The target is a gamma-glutamylcyclotransferase AIG2-like domain-containing protein from Candidatus Pelagibacterales.

Target sequence: MDKLFVYGTLMPNNKNFFILKNILGNWQKAFTFGSVKKIRLEKDFEYDAIIPNSKVDKINGYLLTSFSLKYLWKKLDCYEGKHYQRVITDVYLKNNQKTKAYIYSLKISEL

Starting minibinder: NARDMTDAEKHRFARSLALRGKEEAKRTGDLERIFELYVSELKRQRFSPDDFADKVALFGDVMQAPN

Predicted structure:
């Protein structure tokens, strides 16, 4: 069953959550490690971007586990847009239980 | 066959299928199995990959709706 680590505008209670709100699945508080950069990709609009496998920052978010995700990756990739890529990273739950999940990270070409 | 359907006909077909699945899921409690049967029937009817994302969202909407 596929997993997605969600941070930024896709988090629950965010205005852009609408793309995920109808997906049946389990949501858990989670965290990962990485570098957070604020990048200006468009006019006066900043994005938070995570570069995984860094041990610099603890990044809080949510882990979505869903049997529907495998049918949604193409649409989610399109929604996140040309500046982001989907990669696998380590995600930590309660008591530092570890799992693998997808995350949207800044493309290397944008660094 | 989805090739011979309008977008409205595709929507009505998928929604009807999800509603029948919702009733079965209430009795069995096996939502994942009902979802896989729903996707399998869409594939059998030749829905395109682009249709799948919208129809997955429709399934979730039907299952989460009151009643």
């Amino acid at each position: 069953m596929d997993k997605l680590f969600v941070y930024g505008t896709l988090m629950p209670n965010n205005k852009n959550f609408f793309i995920l709100k109808n997906i049946l699945g389990n949501w858990q508080k989670a965290f990962t490690f990485g570098s957070v950069k604020k990048i200006r990709l468009e006019k006066d609009f900043e994005y938070d971007a995570i570069i995984p496998n860094s041990k610099v920052d603890k990044i809080n978010g949510y882990l979505l586990t869903s049997f529907s995700l495998k049918y949604l990756w193409k649409k989610l990739d399109c929604y996140e847009g040309k500046h982001y890529q989907r990669v696998i990273t380590d995600v930590y739950l309660k008591n530092n239980q570890k799992t693998k999940a997808y995350i949207y990270s800044l493309k290397i070409s944008e660094l | 066959n989805a090739r011979d359907m309008t977008d409205a006909e595709k929507h009505r077909f998928a929604r009807s299928l999800a509603l029948r699945g919702k009733e079965e899921a209430k009795r069995t409690g096996d939502l994942e199995r009902i979802f896989e049967l729903y996707v399998s029937e869409l594939k059998r009817q030749r829905f395109s990959p682009d249709d799948f994302a919208d129809k997955v969202a429709l399934f979730g909407d039907v299952m989460q709706a009151p009643n």

All structures and binding effects described here are computed predictions, not laboratory measurements.

## Step 1: L31P

Replacing L31 with proline in the binder's second helix leaves the modelled interaction about as strong as before. The leucine rests against target L24, while proline only grazes target L24 and F67, and binder F59 also loses its packing against L24. These losses appear tolerable. The starting design remains the reference, the best design so far, on which each replacement is made and judged.

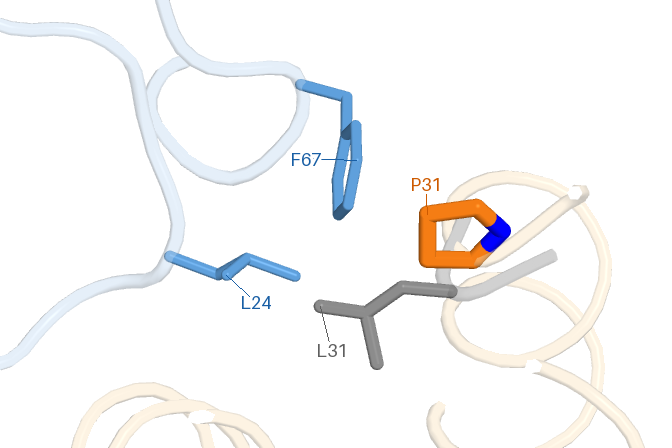
L31P beside target L24 and F67, with the old side chain in gray, the new one in orange and target residues in blue. In every panel, a dashed line is a polar contact in that particular model; only those that persist from model to model count as bonds in the text.

## Step 2: F35I

F35I, also in helix 2, gives a far poorer predicted binder and is dropped. The phenylalanine lies against target F67, S68 and Y71, whereas the isoleucine variant cannot be placed on the target with confidence. A shorter, branched side chain probably cannot cover this partly aromatic patch as a flat ring does.

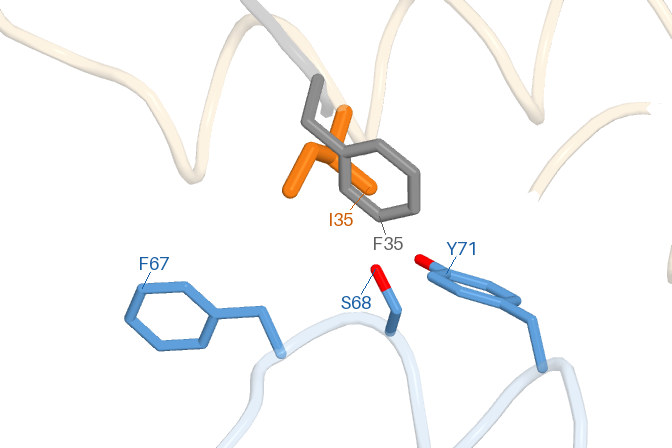
F35I with target F67, S68 and Y71.

## Step 3: D50P

In helix 3, D50P performs about the same as the reference in silico and is not kept. The aspartate forms a salt bridge with target K74. Proline makes no lasting contact, and binder A53 no longer rests against target K75, so neither interaction seems essential.

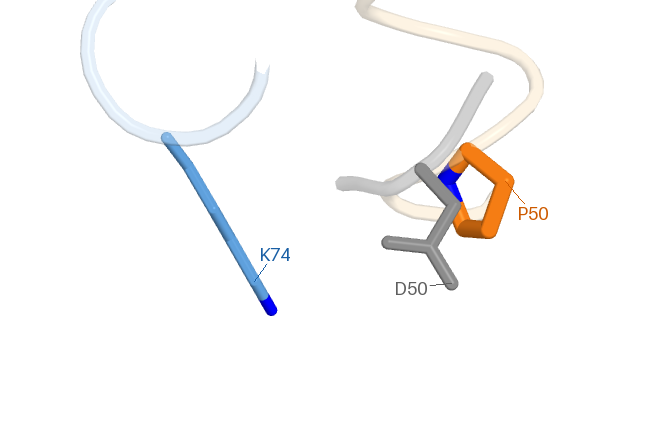
D50P next to target K74.

## Step 4: V39Y

The modelled interface deteriorates with V39Y in helix 2, so valine stays. It sits against target Y71, and with tyrosine in its place the binding arrangement becomes uncertain. The space beside the target's ring may be too tight for another ring.

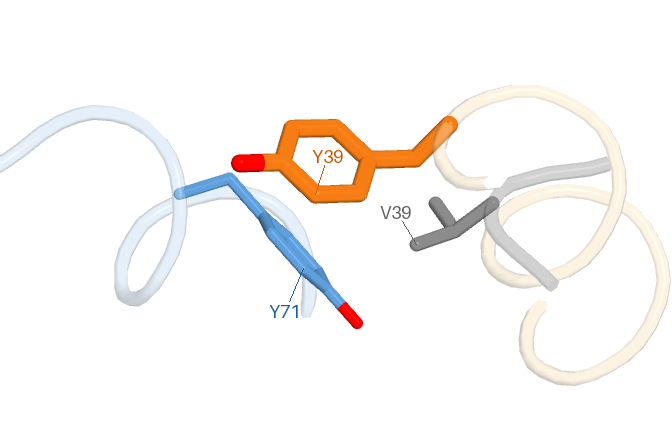
V39Y and target Y71.

## Step 5: G60F

G60F, in helix 3, underperforms in silico and is set aside. The glycine just brushes target N22 and L24, and the phenylalanine variant has no reliable placement. Having no side chain, glycine may let the helix approach the target closely.

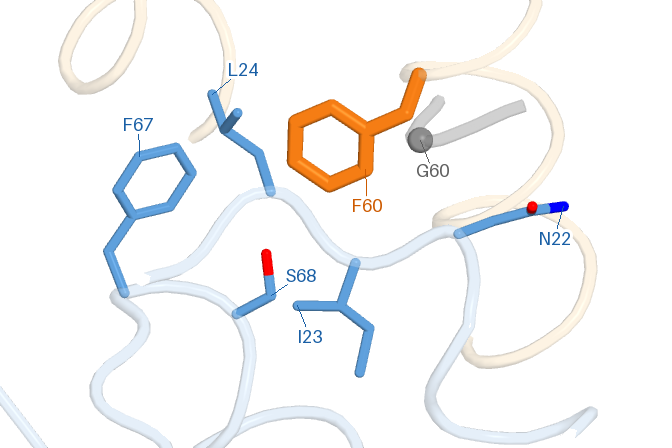
G60F among target N22, I23, L24, F67 and S68.

## Step 6: E36L

With E36L in helix 2, the modelled interaction gets weaker, and the reference stands. The glutamate makes a salt bridge with target K70 and a hydrogen bond to target Y71. Leucine can form neither, which may be why no convincing complex emerges.

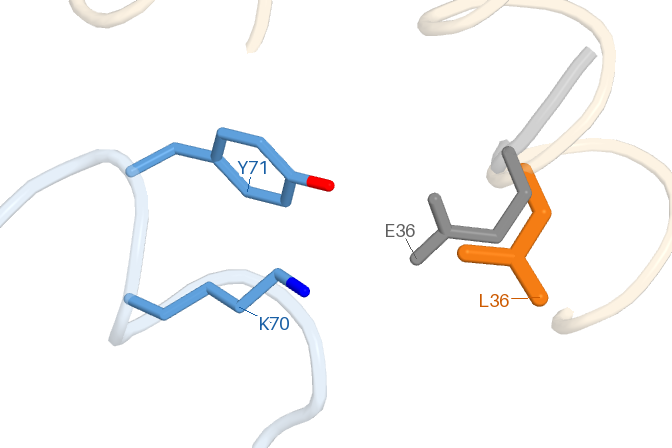
E36L alongside target K70 and Y71.

## Step 7: K43V

K43V, further along helix 2, is a poorer predicted binder and goes no further. The lysine only skims target Y71, yet valine leaves the binder's position in doubt. So faint a contact does not explain the result, though valine removes a positive charge and is generally less suited to a helix.

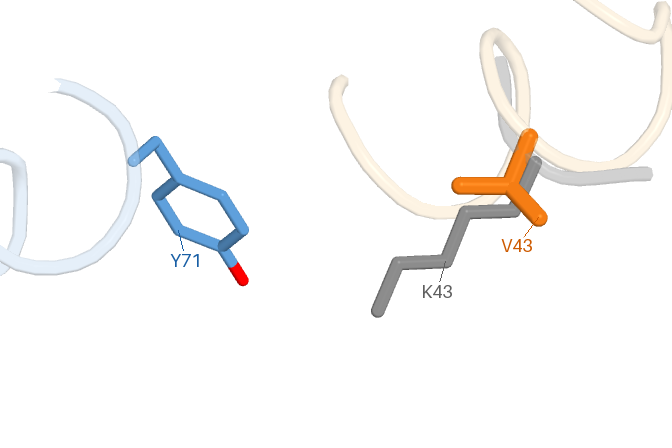
K43V near target Y71.

## Step 8: E32F

The helix 2 replacement E32F weakens the modelled interaction and is discarded. Glutamate lies against target F67, so an aromatic partner might seem a natural fit, but the variant has no dependable binding geometry. The site may prefer a slimmer, more flexible side chain with a polar tip.

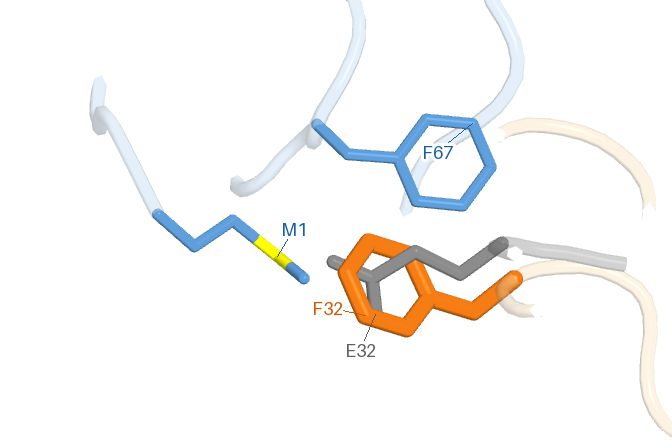
E32F with target M1 and F67.

## Step 9: Q64S

Q64S in helix 3 is neither a better nor a poorer predicted binder, so the reference is unchanged. Glutamine hydrogen-bonds to the backbone of target N22 and leans on target L24, while the shorter serine hardly reaches L24. That hydrogen bond apparently contributes little.

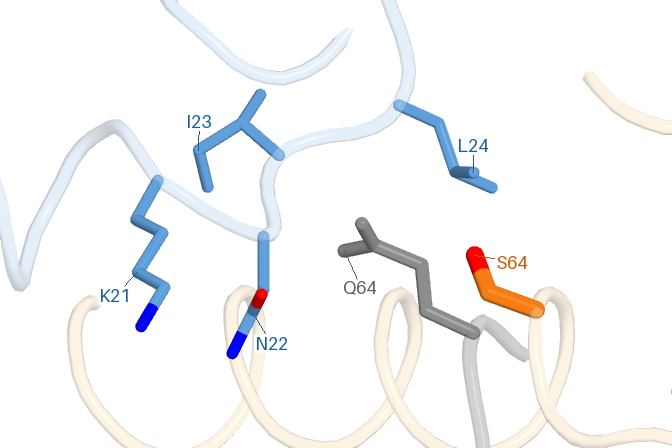
Q64S beside target K21, N22, I23 and L24.

## Step 10: F59W

F59W in helix 3 underperforms the reference in silico, and phenylalanine is retained. Its ring nestles against target L24, whereas the tryptophan variant cannot be positioned reliably. The larger double ring may not fit the same space.

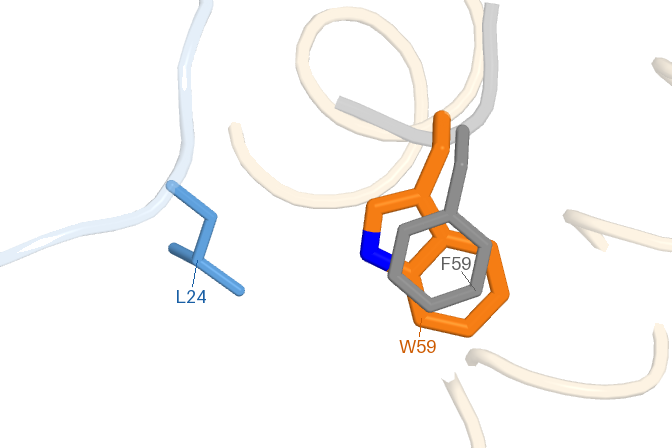
F59W and target L24.

## Step 11: V39W

Back in helix 2, V39W makes a poorer predicted binder and is dropped. Valine's contact with target Y71 gives way to an uncertain complex, as it does with tyrosine. Both results suggest limited room at this position.

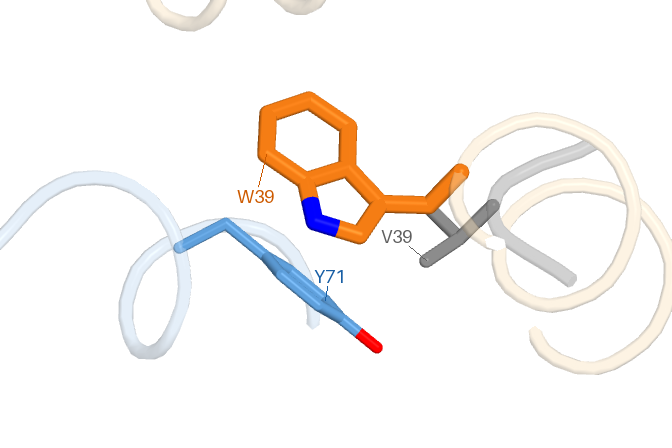
V39W next to target Y71.

## Step 12: G60L

With G60L in helix 3, the modelled interface deteriorates sharply, so glycine stays. Its light contact with target N22 and L24 is exchanged for a binding mode too uncertain to describe. Leucine could in principle pair with the target's L24, but there seems to be no space for it.

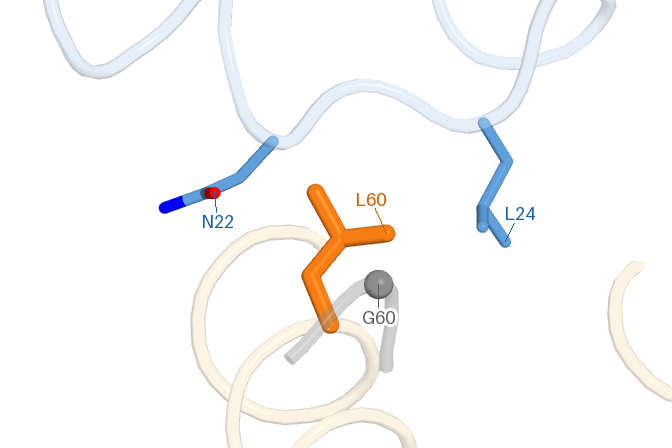
G60L with target N22 and L24.

## Step 13: G60V

G60V makes the modelled interaction weaker and is not kept. Once more, replacing the glycine next to target N22 and L24 leaves no trustworthy placement. Crowding could account for all three replacements here, although the penalty does not follow size, since leucine fares worse than the larger phenylalanine.

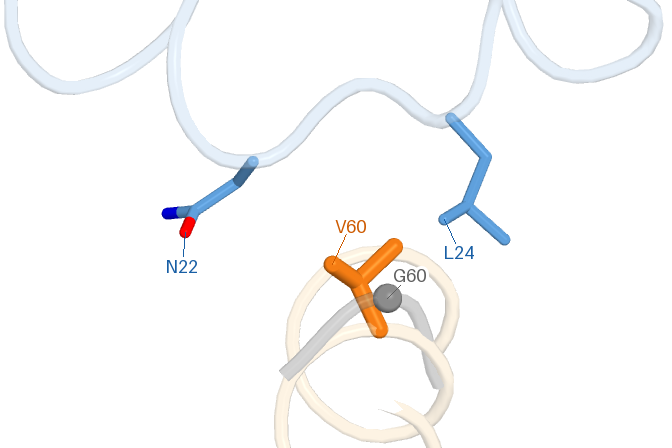
G60V near target N22 and L24.

## Step 14: K43R

The modelled interface holds steady with K43R in helix 2, and the reference keeps its lysine. Arginine, like lysine, makes only glancing contact with target Y71. Set beside K43V, this suggests that a long, positively charged, helix-friendly residue suits the position, without showing which property matters.

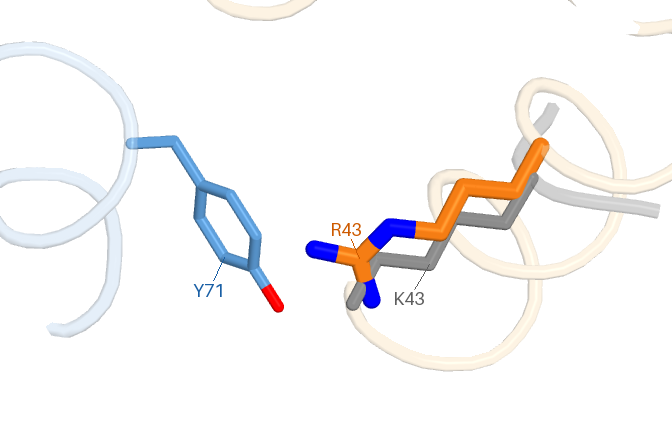
K43R alongside target Y71.

## Step 15: D61Q

D61Q in helix 3 is a better predicted binder and becomes the new reference. Aspartate and glutamine both make only marginal contact with target N22, so the contacts do not explain the gain. Glutamine's neutral charge, longer reach or greater preference for helices might contribute.

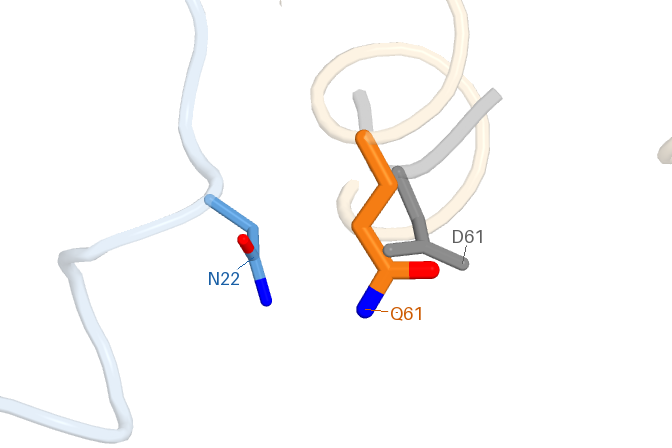
D61Q beside target N22.

## Step 16: V39G

Added to the reference that now carries D61Q, V39G makes the modelled interaction much weaker and is discarded. Glycine removes the side chain that meets target Y71, may loosen helix 2, and leaves the complex poorly defined. With the large rings also disfavored, position 39 appears to need a compact hydrophobic group.

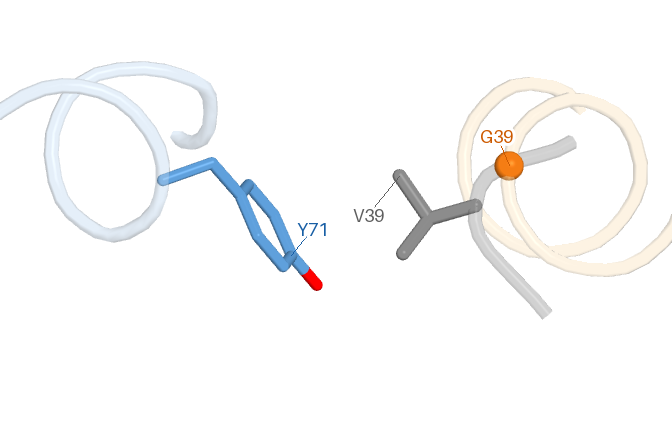
V39G with target Y71.

## Step 17: Y38F

Y38F in helix 2 roughly matches the reference in silico and is not carried forward. Neither ring keeps up a contact with the target, so the tyrosine hydroxyl seems dispensable. Binder V56 gains packing against target S68, with no evident benefit.

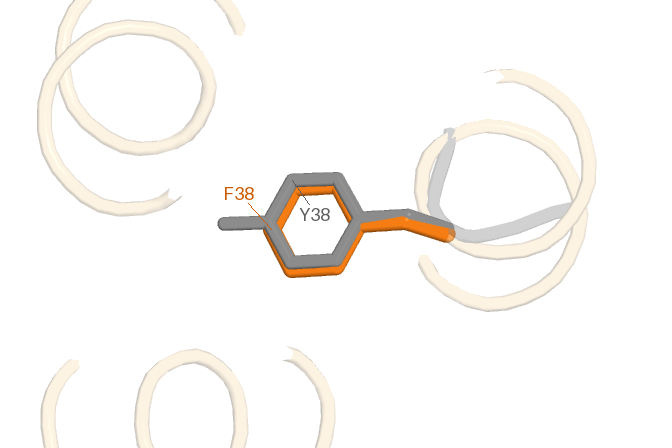
Y38F, with no target residue close enough to be drawn.

## Step 18: D54F

The modelled interface improves greatly with D54F in helix 3, which joins D61Q in the reference. The aspartate forms a salt bridge with target K75, while phenylalanine settles against target F18 and I19. Elsewhere, binder D50 picks up a salt bridge with K75, and binder Q61 gains a hydrogen bond to target N22. The likely benefit is that a hydrophobic patch is covered while the target's lysine still has an acidic partner.

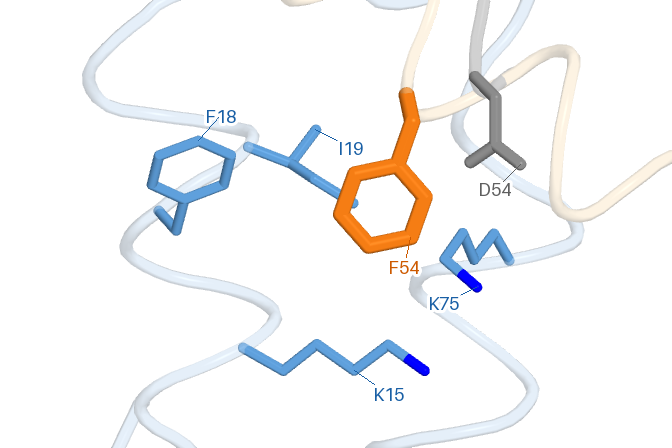
D54F among target K15, F18, I19 and K75.

## The resulting design

The best design overall carries D54F and D61Q. It is a far better predicted binder than the starting design, and its interface is modelled with confidence.

Final sequence: NARDMTDAEKHRFARSLALRGKEEAKRTGDLERIFELYVSELKRQRFSPDDFAFKVALFGQVMQAPN

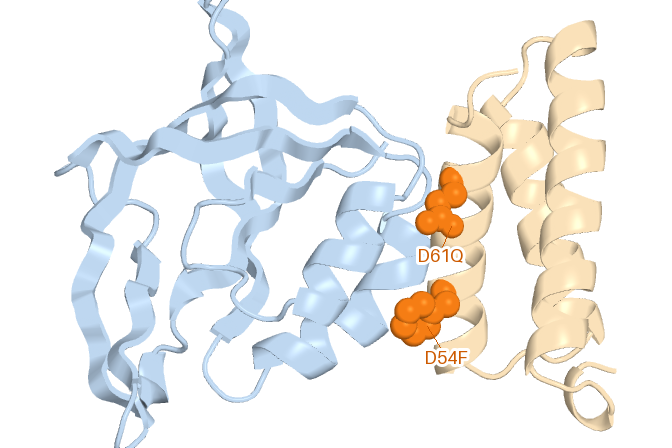
The whole final complex, with the target in pale blue, the binder in pale orange and the D54F and D61Q side chains as orange spheres.

## What this target wants

Along binder helix 2, the predictions favor a close fit to the target's F67 to Y71 stretch. That means an aromatic ring at position 35, a compact hydrophobic side chain at 39, and a glutamate at 36 to engage target K70 and Y71. Glutamate is preferred to phenylalanine at 32, and either lysine or arginine serves at 43.

Along binder helix 3, they favor phenylalanine at 54 against target F18 and I19, and glutamine at 61 beside target N22. Glycine is preferred at 60, and phenylalanine over tryptophan at 59. In the final model, binder F52, A53, V56 and M63 add packing against target Y71, K75, L72 and L24, respectively, though their preferences are untested. Binder positions 31, 38, 50 and 64 each tolerate the replacement tried, but D50 is varied only before it pairs with target K75.

The predictions argue against losing the binder's ring at 35 or its polar contacts at 36, putting a large ring or glycine at 39, placing valine at 43, or adding bulk at 59 and 60. They favor extra hydrophobic surface where there appears to be room for it, over target F18 and I19.